A methionine on one of the target's helices is the landmark of this site, with three aromatic side chains of the starting antibody gathered around it. The target is an archaeal dinitrogenase iron-molybdenum cofactor biosynthesis domain-containing protein, and the binder is an antibody Fv. All structures and binding outcomes here come from computation, and none has been measured.

Target sequence: MSVTRVAIGTIGNKGLHDQVSEAFAKAKTFTLVNIEDNKVKDVKVVKNPAASMTHGRGPVVVQALLDHNVKVVIGSEFGPGISAMFDKHRIHRMKVKAKTPVMDVVKEFAFSFLKLCID

Starting Fv: VH: QVHLVQSGAEVKEPGSSVTVSCKASGGSFSYYGYSWVRQAPGQGLEWMGGILPYFETITSAQRFQGRVTFTADESTTTVYMDLSSLRSDDTAVYYCARKREPDEDSTYATLFGAFGSWGQGTLVTVSS VL: EIVMTQSPATLSLSSGERATLSCRASRSVDSALAWYQQKPGQAPRLLIYDASNRATGFSARFAGSGSGTEFTLTISSLQSEDSAIYYCQQYYGSDSLTFGQGTKVEIK

Backbone model:
């Protein structure tokens, strides 16, 4: 029932074995992880439709993530424009260092989510 | 290169249970999904489910739900499959397999497929 | 569940001939498709992953192609060591992974 889809800005196609990109909107890919009852249930990698754009990435990225039913975004940097759009659509942002392994990010997110549910 | 070594052959009575072990060595244990695949004599391959130890994620194929349990022991780098309520059509070779490590050519990511490393197989015979 | 159907059931060819094996999915699996080679008394061995990527240790004679529902394994010049059963397998989702029934390749 409480399925949460998380999007991580990633540098490649390795899914859970990938690393967090430098900037969320400039990521080559988004790694989408379904978390149900604080457990990883599925993983999918999608290309960032705005990866090769020079400007106007925010609206394109946000719409793509909305189309995938994303509720949480995880990345190293979020520009003020895209941040405002995430806030408008009630998409929660979590900041982590670039090059952090996706495995560790997802584990920390699931652990923090469980702690909030228990408390 | 990960190596998977399974426990020895078993002969079981109908209605009993079996545990097959699969020890992983030569690579990271926790970060990859381990699956169990069985093959009845002269038949094809059937995925039973698996475990991803790092997240404690367990998935069972629908036809085995309620009869199969998957566990992992980090300290011995071993995964286990427990199958209960055995019957004669459970006679098969049981393989453990690990998800392949992604490379720069990978274009599709999942929790459990494709199986890059396989154990040697464990024959489980359920007497009729 | 996604049903994987292989054809032909058996393929008997002479050494040096080109073998073509087909695998069809009952619905799209994108590129989440593997091929395995299994010789008698042995575990399966990963041959192709992500539909077209060849696994380490297999000759360039082996090529996988296709996406969606239609997939092909081609062996461009059969060798005696290629005699085996070949299985396709989808891994599109996380909770149901299914194999085809196999294609036996024999050398005359």
């Amino acid at each position: 029932m409480s399925v949460t889809r998380v999007a991580i800005g990633t540098i490649g196609n390795k899914g859970l074995h990938d690393q967090v990109s430098e900037a969320f909107a400039k990521a080559k890919t988004f790694t989408l992880v379904n978390i149900e009852d604080n457990k990883v249930k599925d993983v999918k990698v999608v290309k960032n439709p705005a990866a090769s754009m020079t400007h106007g990435r925010g609206p394109v990225v946000v719409q793509a993530l909305l189309d995938h039913n994303v509720k949480v975004v995880i990345g190293s940097e979020f520009g003020p424009g895209i941040s405002a759009m995430f806030d408008k659509h009630r998409i929660h942002r979590m900041k982590v260092k670039a090059k952090t392994p996706v495995m560790d990010v997802v584990k920390e997110f699931a652990f923090s989510f469980l702690k909030l549910c228990i408390d | 290169q990960v190596h998977l070594v399974q426990s020895g052959a078993e002969v079981k009575e109908p209605g009993s249970s079996v545990t097959v072990s699969c020890k992983a060595s030569g690579g990271s244990f926790s970060y990859y999904g381990y699956s169990w695949v069985r093959q009845a004599p002269g038949q094809g391959l059937e995925w039973m489910g698996g475990i991803l130890p790092y997240f404690e994620t367990i998935t069972s194929a629908q036809r085995f739900q309620g009869r199969v349990t998957f566990t992992a022991d980090e300290s011995t780098t071993t995964v286990y499959m427990d199958l209960s309520s055995l019957r004669s059509d459970d006679t098969a070779v049981y393989y453990c397999a690990r998800k392949r490590e992604p490379d720069e050519d990978s274009t599709y990511a999942t929790l459990f497929g494709a199986f890059g490393s396989w154990g040697q197989g464990t024959l489980v015979t359920v007497s009729s | 569940e996604i049903v994987m159907t292989q054809s032909p059931a058996t393929l008997s060819l002479s050494s040096g001939e080109r073998a073509t094996l087909s695998c069809r999915a009952s619905r799209s699996v994108d590129s989440a498709l593997a091929w395995y080679q299994q010789k008698p008394g042995q575990a399966p061995r990963l041959l192709i992953y992500d539909a077209s990527n060849r696994a380490t240790g297999f000759s360039a004679r082996f090529a996988g192609s296709g996406s969606g529902t239609e997939f092909t394994l081609t062996i461009s010049s059969l060798q005696s060591e290629d005699s085996a059963i070949y299985y396709c397998q989808q891994y599109y989702g996380s909770d149901s992974l299914t194999f085809g029934q196999g294609t036996k390749v024999e050398i005359k």

Numbering runs sequentially along each chain, without an antibody scheme. That methionine is target Met103, and the site also takes in a loop (Asn13 to His17) and a strand (Lys39 to Val45). Each step is compared with the reference, meaning the best design so far.

## Step 1: heavy-chain Ala109

Tryptophan in place of heavy-chain Ala109 gives a large predicted loss. This CDR-H3 alanine grazes target Asn13, Lys14, Gly15, Val43 and Val45, whereas the variant has no reliable docking position. Light contact need not mean spare room, and the indole is probably too big here.

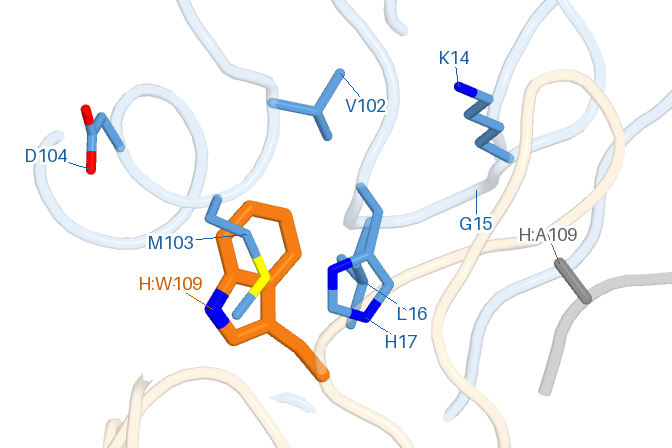
Tryptophan (orange) in place of heavy-chain Ala109 (gray), overlaid on the reference pose, with target residues including Lys14, Gly15 and Leu16 in blue. In every panel, a dashed line is a polar contact in that particular model; only those that persist from model to model count as bonds in the text.

## Step 2: heavy-chain Tyr31

Histidine in place of heavy-chain Tyr31 is predicted to be beneficial, and the variant becomes the reference. Either ring at this CDR-H1 position rests against target Met103, while heavy-chain Thr57 now also packs against target Val40. The smaller ring may let neighbouring loops settle closer.

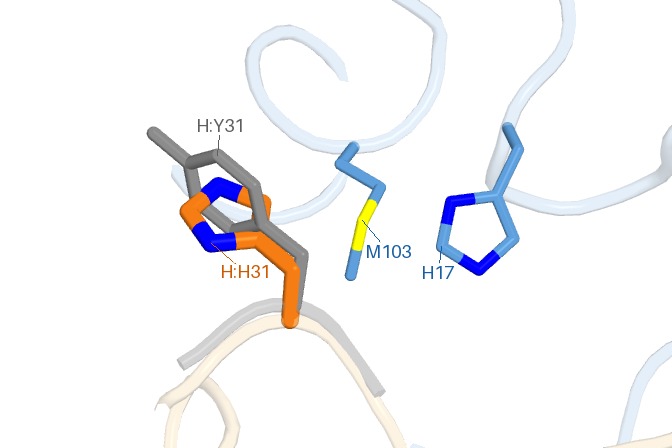
Histidine in place of heavy-chain Tyr31, beside target His17 and Met103.

## Step 3: heavy-chain Ala109

On the new reference, tryptophan in place of heavy-chain Ala109 is again predicted to be strongly deleterious. Alanine's light contacts with the target loop and strand give way to an uncertain pose, so the CDR-H1 mutation apparently does nothing to relieve crowding here.

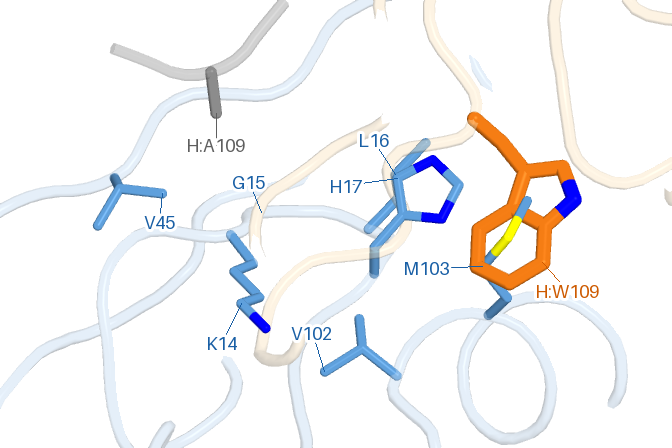
Tryptophan in place of heavy-chain Ala109, overlaid on the reference pose near target Lys14, Gly15 and Val45.

## Step 4: heavy-chain Phe55

Aspartate in place of heavy-chain Phe55 brings a large predicted loss. This CDR-H2 ring lies against target Leu16, Val40, Met103, Val106 and Lys107, a largely hydrophobic patch where loop, strand and helix meet. The variant cannot be placed with confidence, plausibly because burying a carboxylate there is costly.

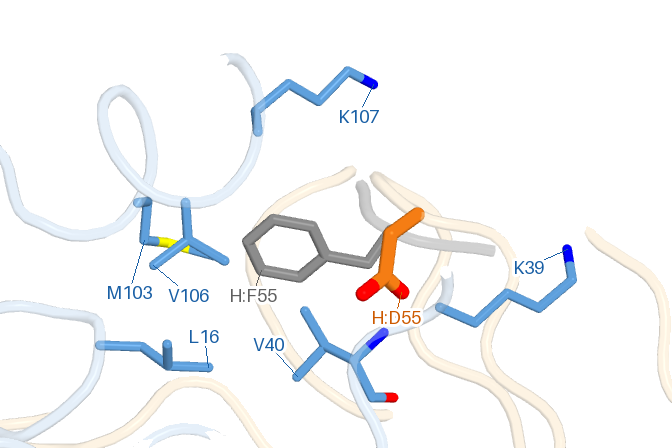
Aspartate in place of heavy-chain Phe55, overlaid on the reference pose among target Leu16, Val40, Met103 and Lys107.

## Step 5: heavy-chain Phe115

Leucine in place of heavy-chain Phe115 is predicted to be neutral and is not kept. Neither side chain at this CDR-H3 position touches the target consistently. Heavy-chain Thr57 loses its packing against target Val40, which suggests that this contact alone does not explain step 2.

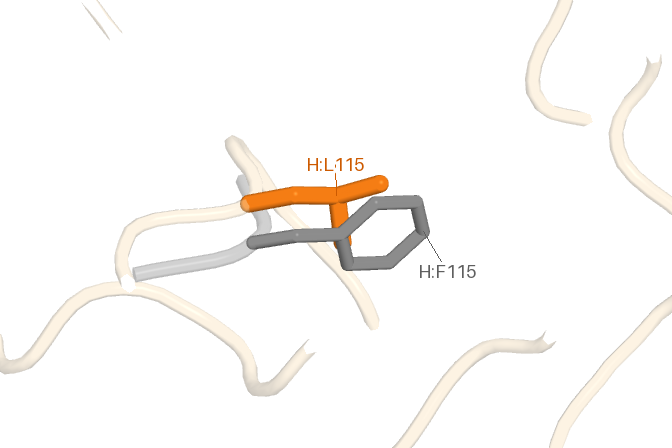
Leucine in place of heavy-chain Phe115, with no target residue near enough to draw.

## Step 6: heavy-chain Leu111

With valine in place of heavy-chain Leu111, the result is a predicted loss. The CDR-H3 leucine lies along target Val40, Lys41, Asp42 and Val43, but valine reaches only Val43. Light-chain Ser94 also loses its hydrogen bond to target Asp42. Valine is still hydrophobic, but seems too short to cover the strand.

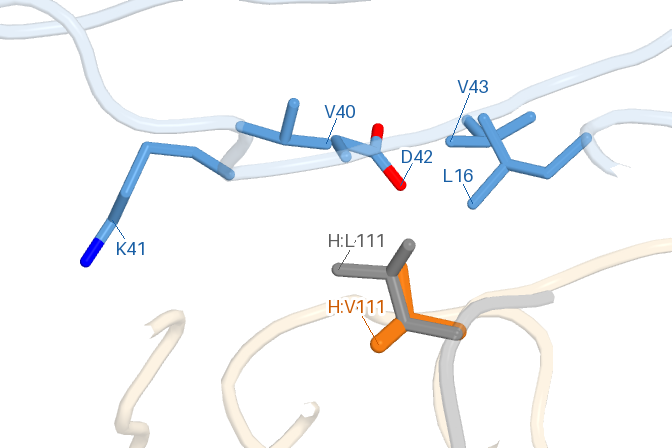
Valine in place of heavy-chain Leu111, beside target Leu16 and Val40 to Val43.

## Step 7: heavy-chain Phe55

Glutamine in place of heavy-chain Phe55 is predicted to be strongly deleterious. No dependable pose replaces the ring's packing between target Leu16, Val40 and Met103. Glutamine is uncharged, so even a neutral polar group appears to suit this patch poorly.

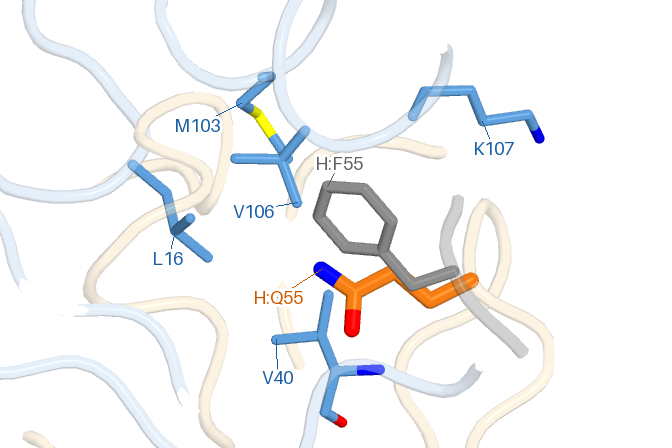
Glutamine in place of heavy-chain Phe55, overlaid on the reference pose near target Leu16, Val40 and Met103.

## Step 8: heavy-chain Tyr32

A large predicted loss follows from arginine in place of heavy-chain Tyr32. The CDR-H1 tyrosine leans on target His17, while the arginine variant finds no convincing placement. A flexible cation may be a poor substitute for a ring against the imidazole.

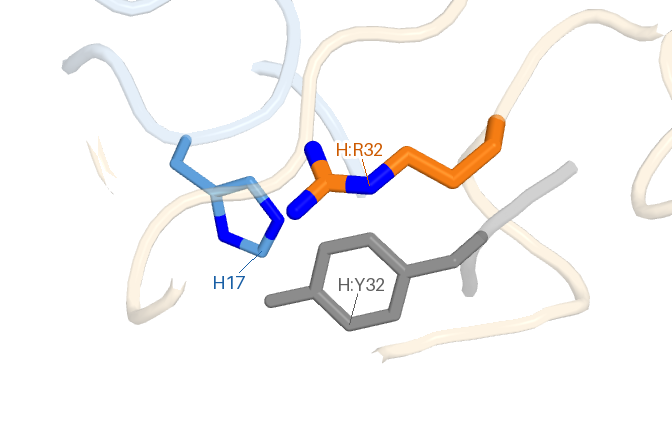
Arginine in place of heavy-chain Tyr32, next to target His17.

## Step 9: heavy-chain Tyr54

Asparagine in place of heavy-chain Tyr54 produces a large predicted loss. This CDR-H2 tyrosine packs against target Met103 and Lys107, hydrogen-bonds to Asp104 and makes a backbone hydrogen bond with Lys107. The variant's pose is unresolved. Asparagine can form hydrogen bonds too, but probably lacks the reach and flat surface to cover the helix.

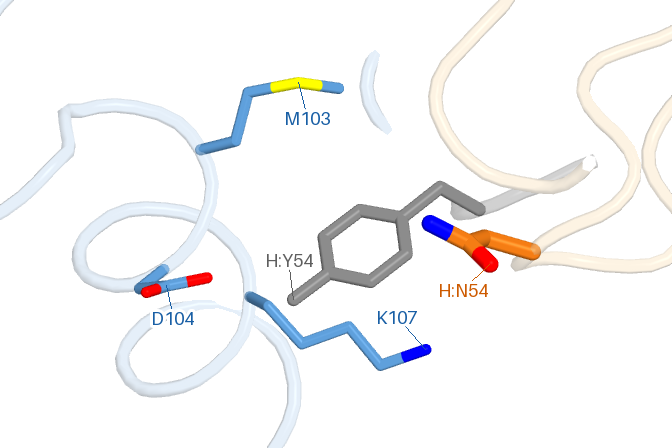
Asparagine in place of heavy-chain Tyr54, overlaid on the reference pose by target Met103, Asp104 and Lys107.

## Step 10: heavy-chain Phe55

Serine in place of heavy-chain Phe55 is predicted to be highly deleterious. Phenylalanine spans the patch from target Leu16 and Val40 to the helix, whereas serine yields no trustworthy complex. A small hydroxyl side chain would presumably leave that surface uncovered.

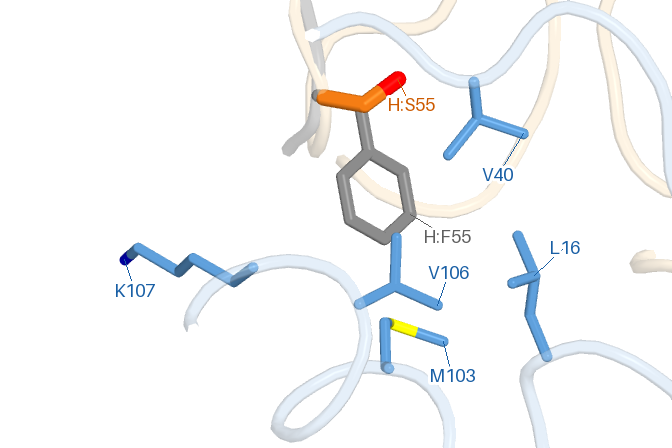
Serine in place of heavy-chain Phe55, facing target Leu16, Val40 and Val106.

## Step 11: heavy-chain Phe55

Methionine in place of heavy-chain Phe55 gives a large predicted loss. Although methionine is nonpolar, no confident pose reproduces the ring's contacts around target Val40 and Met103. Hydrophobicity alone seems insufficient, and the shape or flexibility of an unbranched chain may count against it.

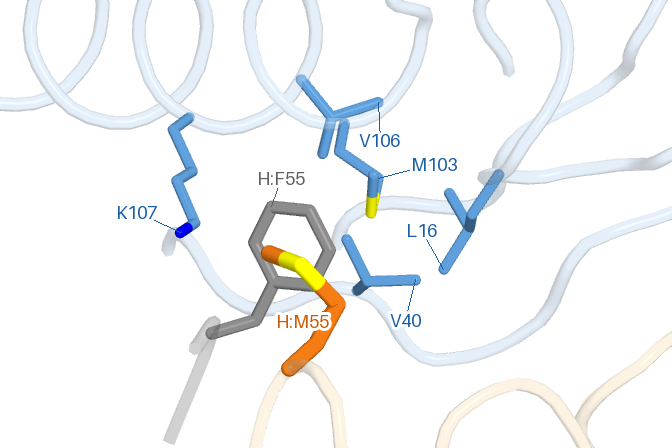
Methionine in place of heavy-chain Phe55, among target Leu16, Val40 and Met103.

## Step 12: heavy-chain Phe55 and Asp105

Leucine in place of heavy-chain Phe55, together with asparagine in place of heavy-chain Asp105, gives a predicted gain, and both enter the reference. Leucine keeps the packing against target Leu16, Val40, Met103 and Lys107, though not Val106. Heavy-chain position 105, in CDR-H3, has no lasting target contact before or after, and heavy-chain Glu104 loses its salt bridge to target Lys14.

Branched leucine may mimic the ring better than methionine does. Still, the contacts do not explain the gain, and neither mutation can take the credit alone.

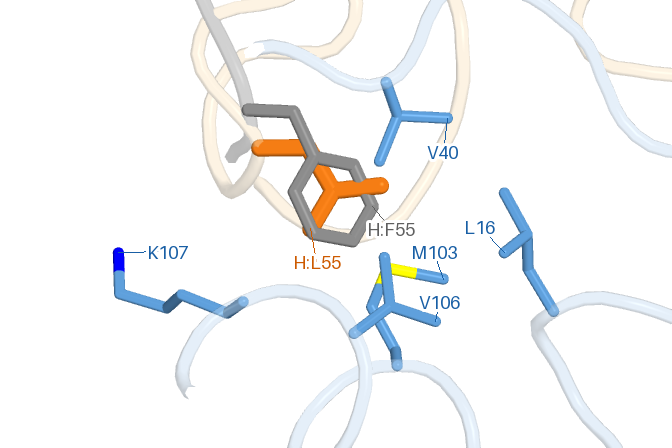
Leucine in place of heavy-chain Phe55, with target Leu16, Val40, Met103, Val106 and Lys107.

## Step 13: heavy-chain Lys99

Leucine in place of heavy-chain Lys99 is predicted to be beneficial and is carried forward. The lysine, at the base of CDR-H3, has no consistent target contact. Leucine brushes target His17, and heavy-chain Ser106 gains a backbone hydrogen bond to target Asn13. The effect may be mostly indirect, through how CDR-H3 sits.

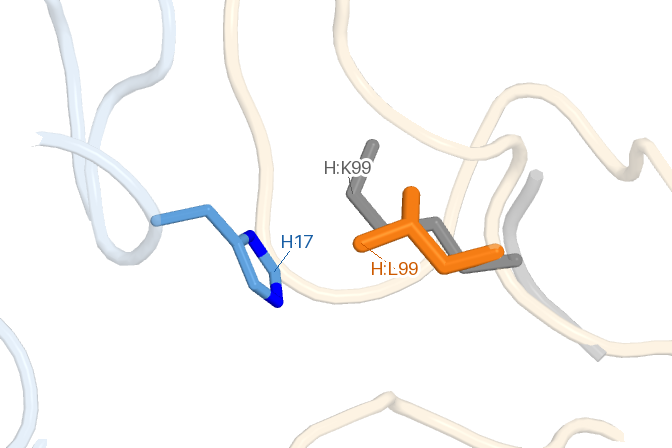
Leucine in place of heavy-chain Lys99, near target His17.

## Step 14: heavy-chain Ala109 and Leu111

Proline in place of heavy-chain Ala109 plus phenylalanine in place of heavy-chain Leu111 comes out as a predicted loss. Proline packs against target Lys14, Gly15 and Val45, which alanine only skims. Phenylalanine adds target Leu16, Val40 and Asp42 to leucine's current partners, Lys41 and Val43, while light-chain Ser94 stops packing against Asp42.

More contact therefore need not mean a better design. Loop strain or displacement of the light chain could be responsible, but the two mutations cannot be separated.

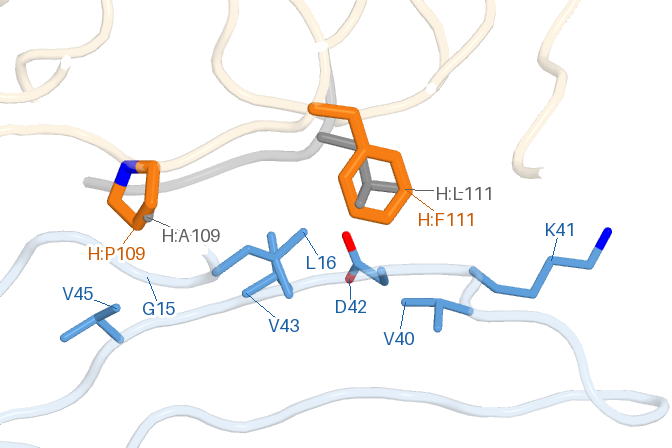
Proline in place of heavy-chain Ala109 and phenylalanine in place of heavy-chain Leu111, by target Gly15, Leu16, Val40 to Val43 and Val45.

## Step 15: heavy-chain Tyr54 and Leu111

Tryptophan in place of heavy-chain Tyr54, paired with phenylalanine in place of heavy-chain Leu111, is predicted to be strongly deleterious. The reference residues hold the target's helix and strand respectively, and the variant has no well-defined pose. Extra bulk at both sites, or loss of the tyrosine's hydrogen bond to target Asp104, could contribute, though neither mutation is tested alone.

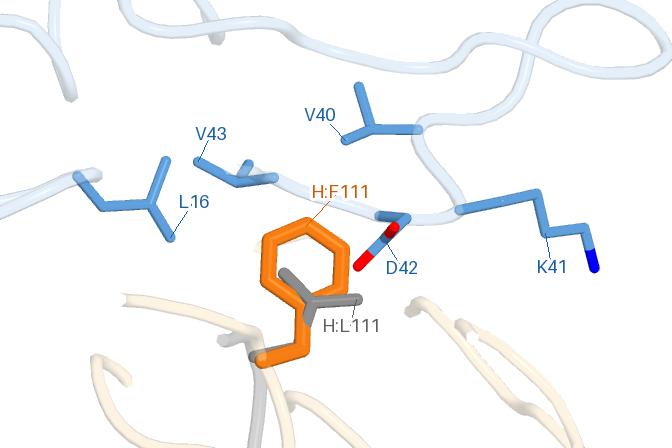
Phenylalanine in place of heavy-chain Leu111, beside target Leu16 and Val40 to Val43.

## Step 16: heavy-chain Asp103

Tryptophan in place of heavy-chain Asp103 leads to a large predicted loss. The aspartate makes only glancing contact with target Lys14, yet the variant cannot be docked reliably. That contact hardly explains the result, and the indole may instead disturb the shape of CDR-H3.

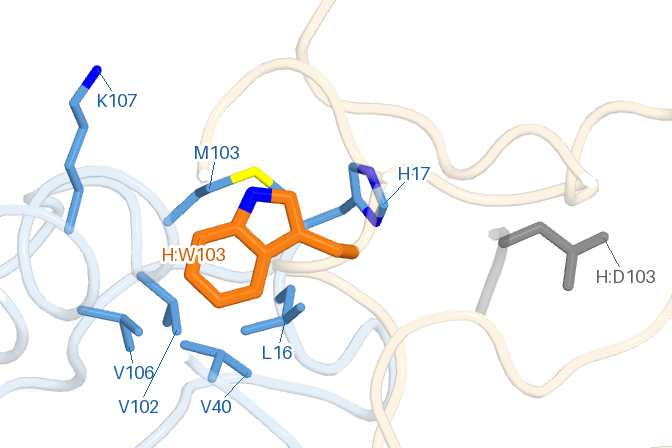
Tryptophan in place of heavy-chain Asp103, overlaid on the reference pose with target Leu16, His17 and Met103.

## Step 17: heavy-chain Tyr54 and Glu56

Histidine in place of heavy-chain Tyr54, with aspartate in place of heavy-chain Glu56, is predicted to be deleterious. Histidine retains the packing against target Met103 and Lys107 and the backbone hydrogen bond, but loses the hydrogen bond to Asp104. The shorter acid still grazes target Lys39 but no longer Phe111. The missing hydrogen bond is a plausible cause, although the pairing leaves that open.

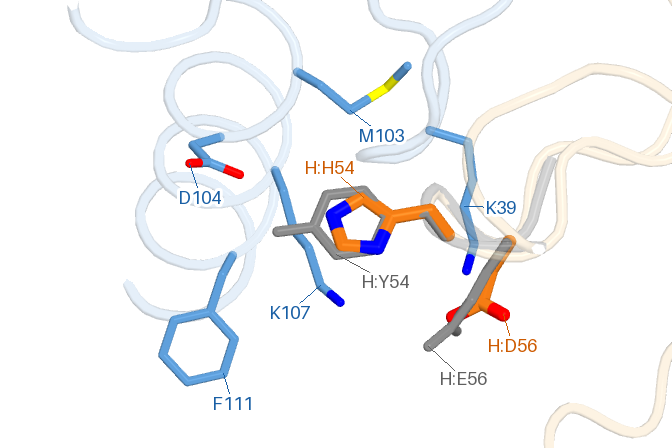
Histidine in place of heavy-chain Tyr54 and aspartate in place of heavy-chain Glu56, with target Lys39, Met103, Asp104, Lys107 and Phe111.

## The resulting design

The best design is the reference from step 13, a large predicted gain over the start with a confidently modelled interface. It carries heavy-chain His31, Leu55, Leu99 and Asn105. In its final model, His31 also makes a backbone hydrogen bond to target His17, and the salt bridge from heavy-chain Glu104 to target Lys14 is present again.

Final Fv: VH: QVHLVQSGAEVKEPGSSVTVSCKASGGSFSHYGYSWVRQAPGQGLEWMGGILPYLETITSAQRFQGRVTFTADESTTTVYMDLSSLRSDDTAVYYCARLREPDENSTYATLFGAFGSWGQGTLVTVSS VL: EIVMTQSPATLSLSSGERATLSCRASRSVDSALAWYQQKPGQAPRLLIYDASNRATGFSARFAGSGSGTEFTLTISSLQSEDSAIYYCQQYYGSDSLTFGQGTKVEIK

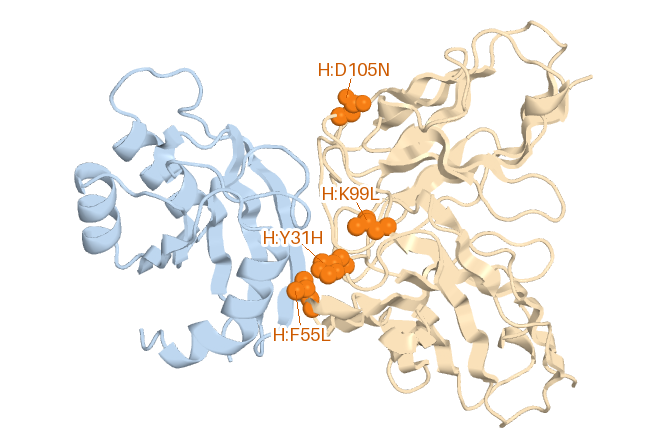
The whole final complex, with the target pale blue, the binder pale orange and side chains that differ from the start as orange spheres.

## What this target wants

At the target helix, the predictions favor heavy-chain Tyr54, which covers target Met103 and Lys107 while hydrogen-bonding to Asp104, and histidine over tyrosine at heavy-chain position 31. The patch between target Leu16, Val40 and Met103 favors a ring or branched hydrophobe at heavy-chain position 55: phenylalanine, or leucine as tested alongside heavy-chain Asn105.

Around target His17, the favored heavy-chain residues are aromatic Tyr32 and nonpolar Leu99. Along the target strand, a leucine-length side chain at heavy-chain position 111 fares best, with light-chain Ser94 in contact nearby.

The predictions argue against polar residues or methionine at heavy-chain position 55, arginine at 32, asparagine at 54, valine at 111, and tryptophan at the lightly touching CDR-H3 positions 103 and 109.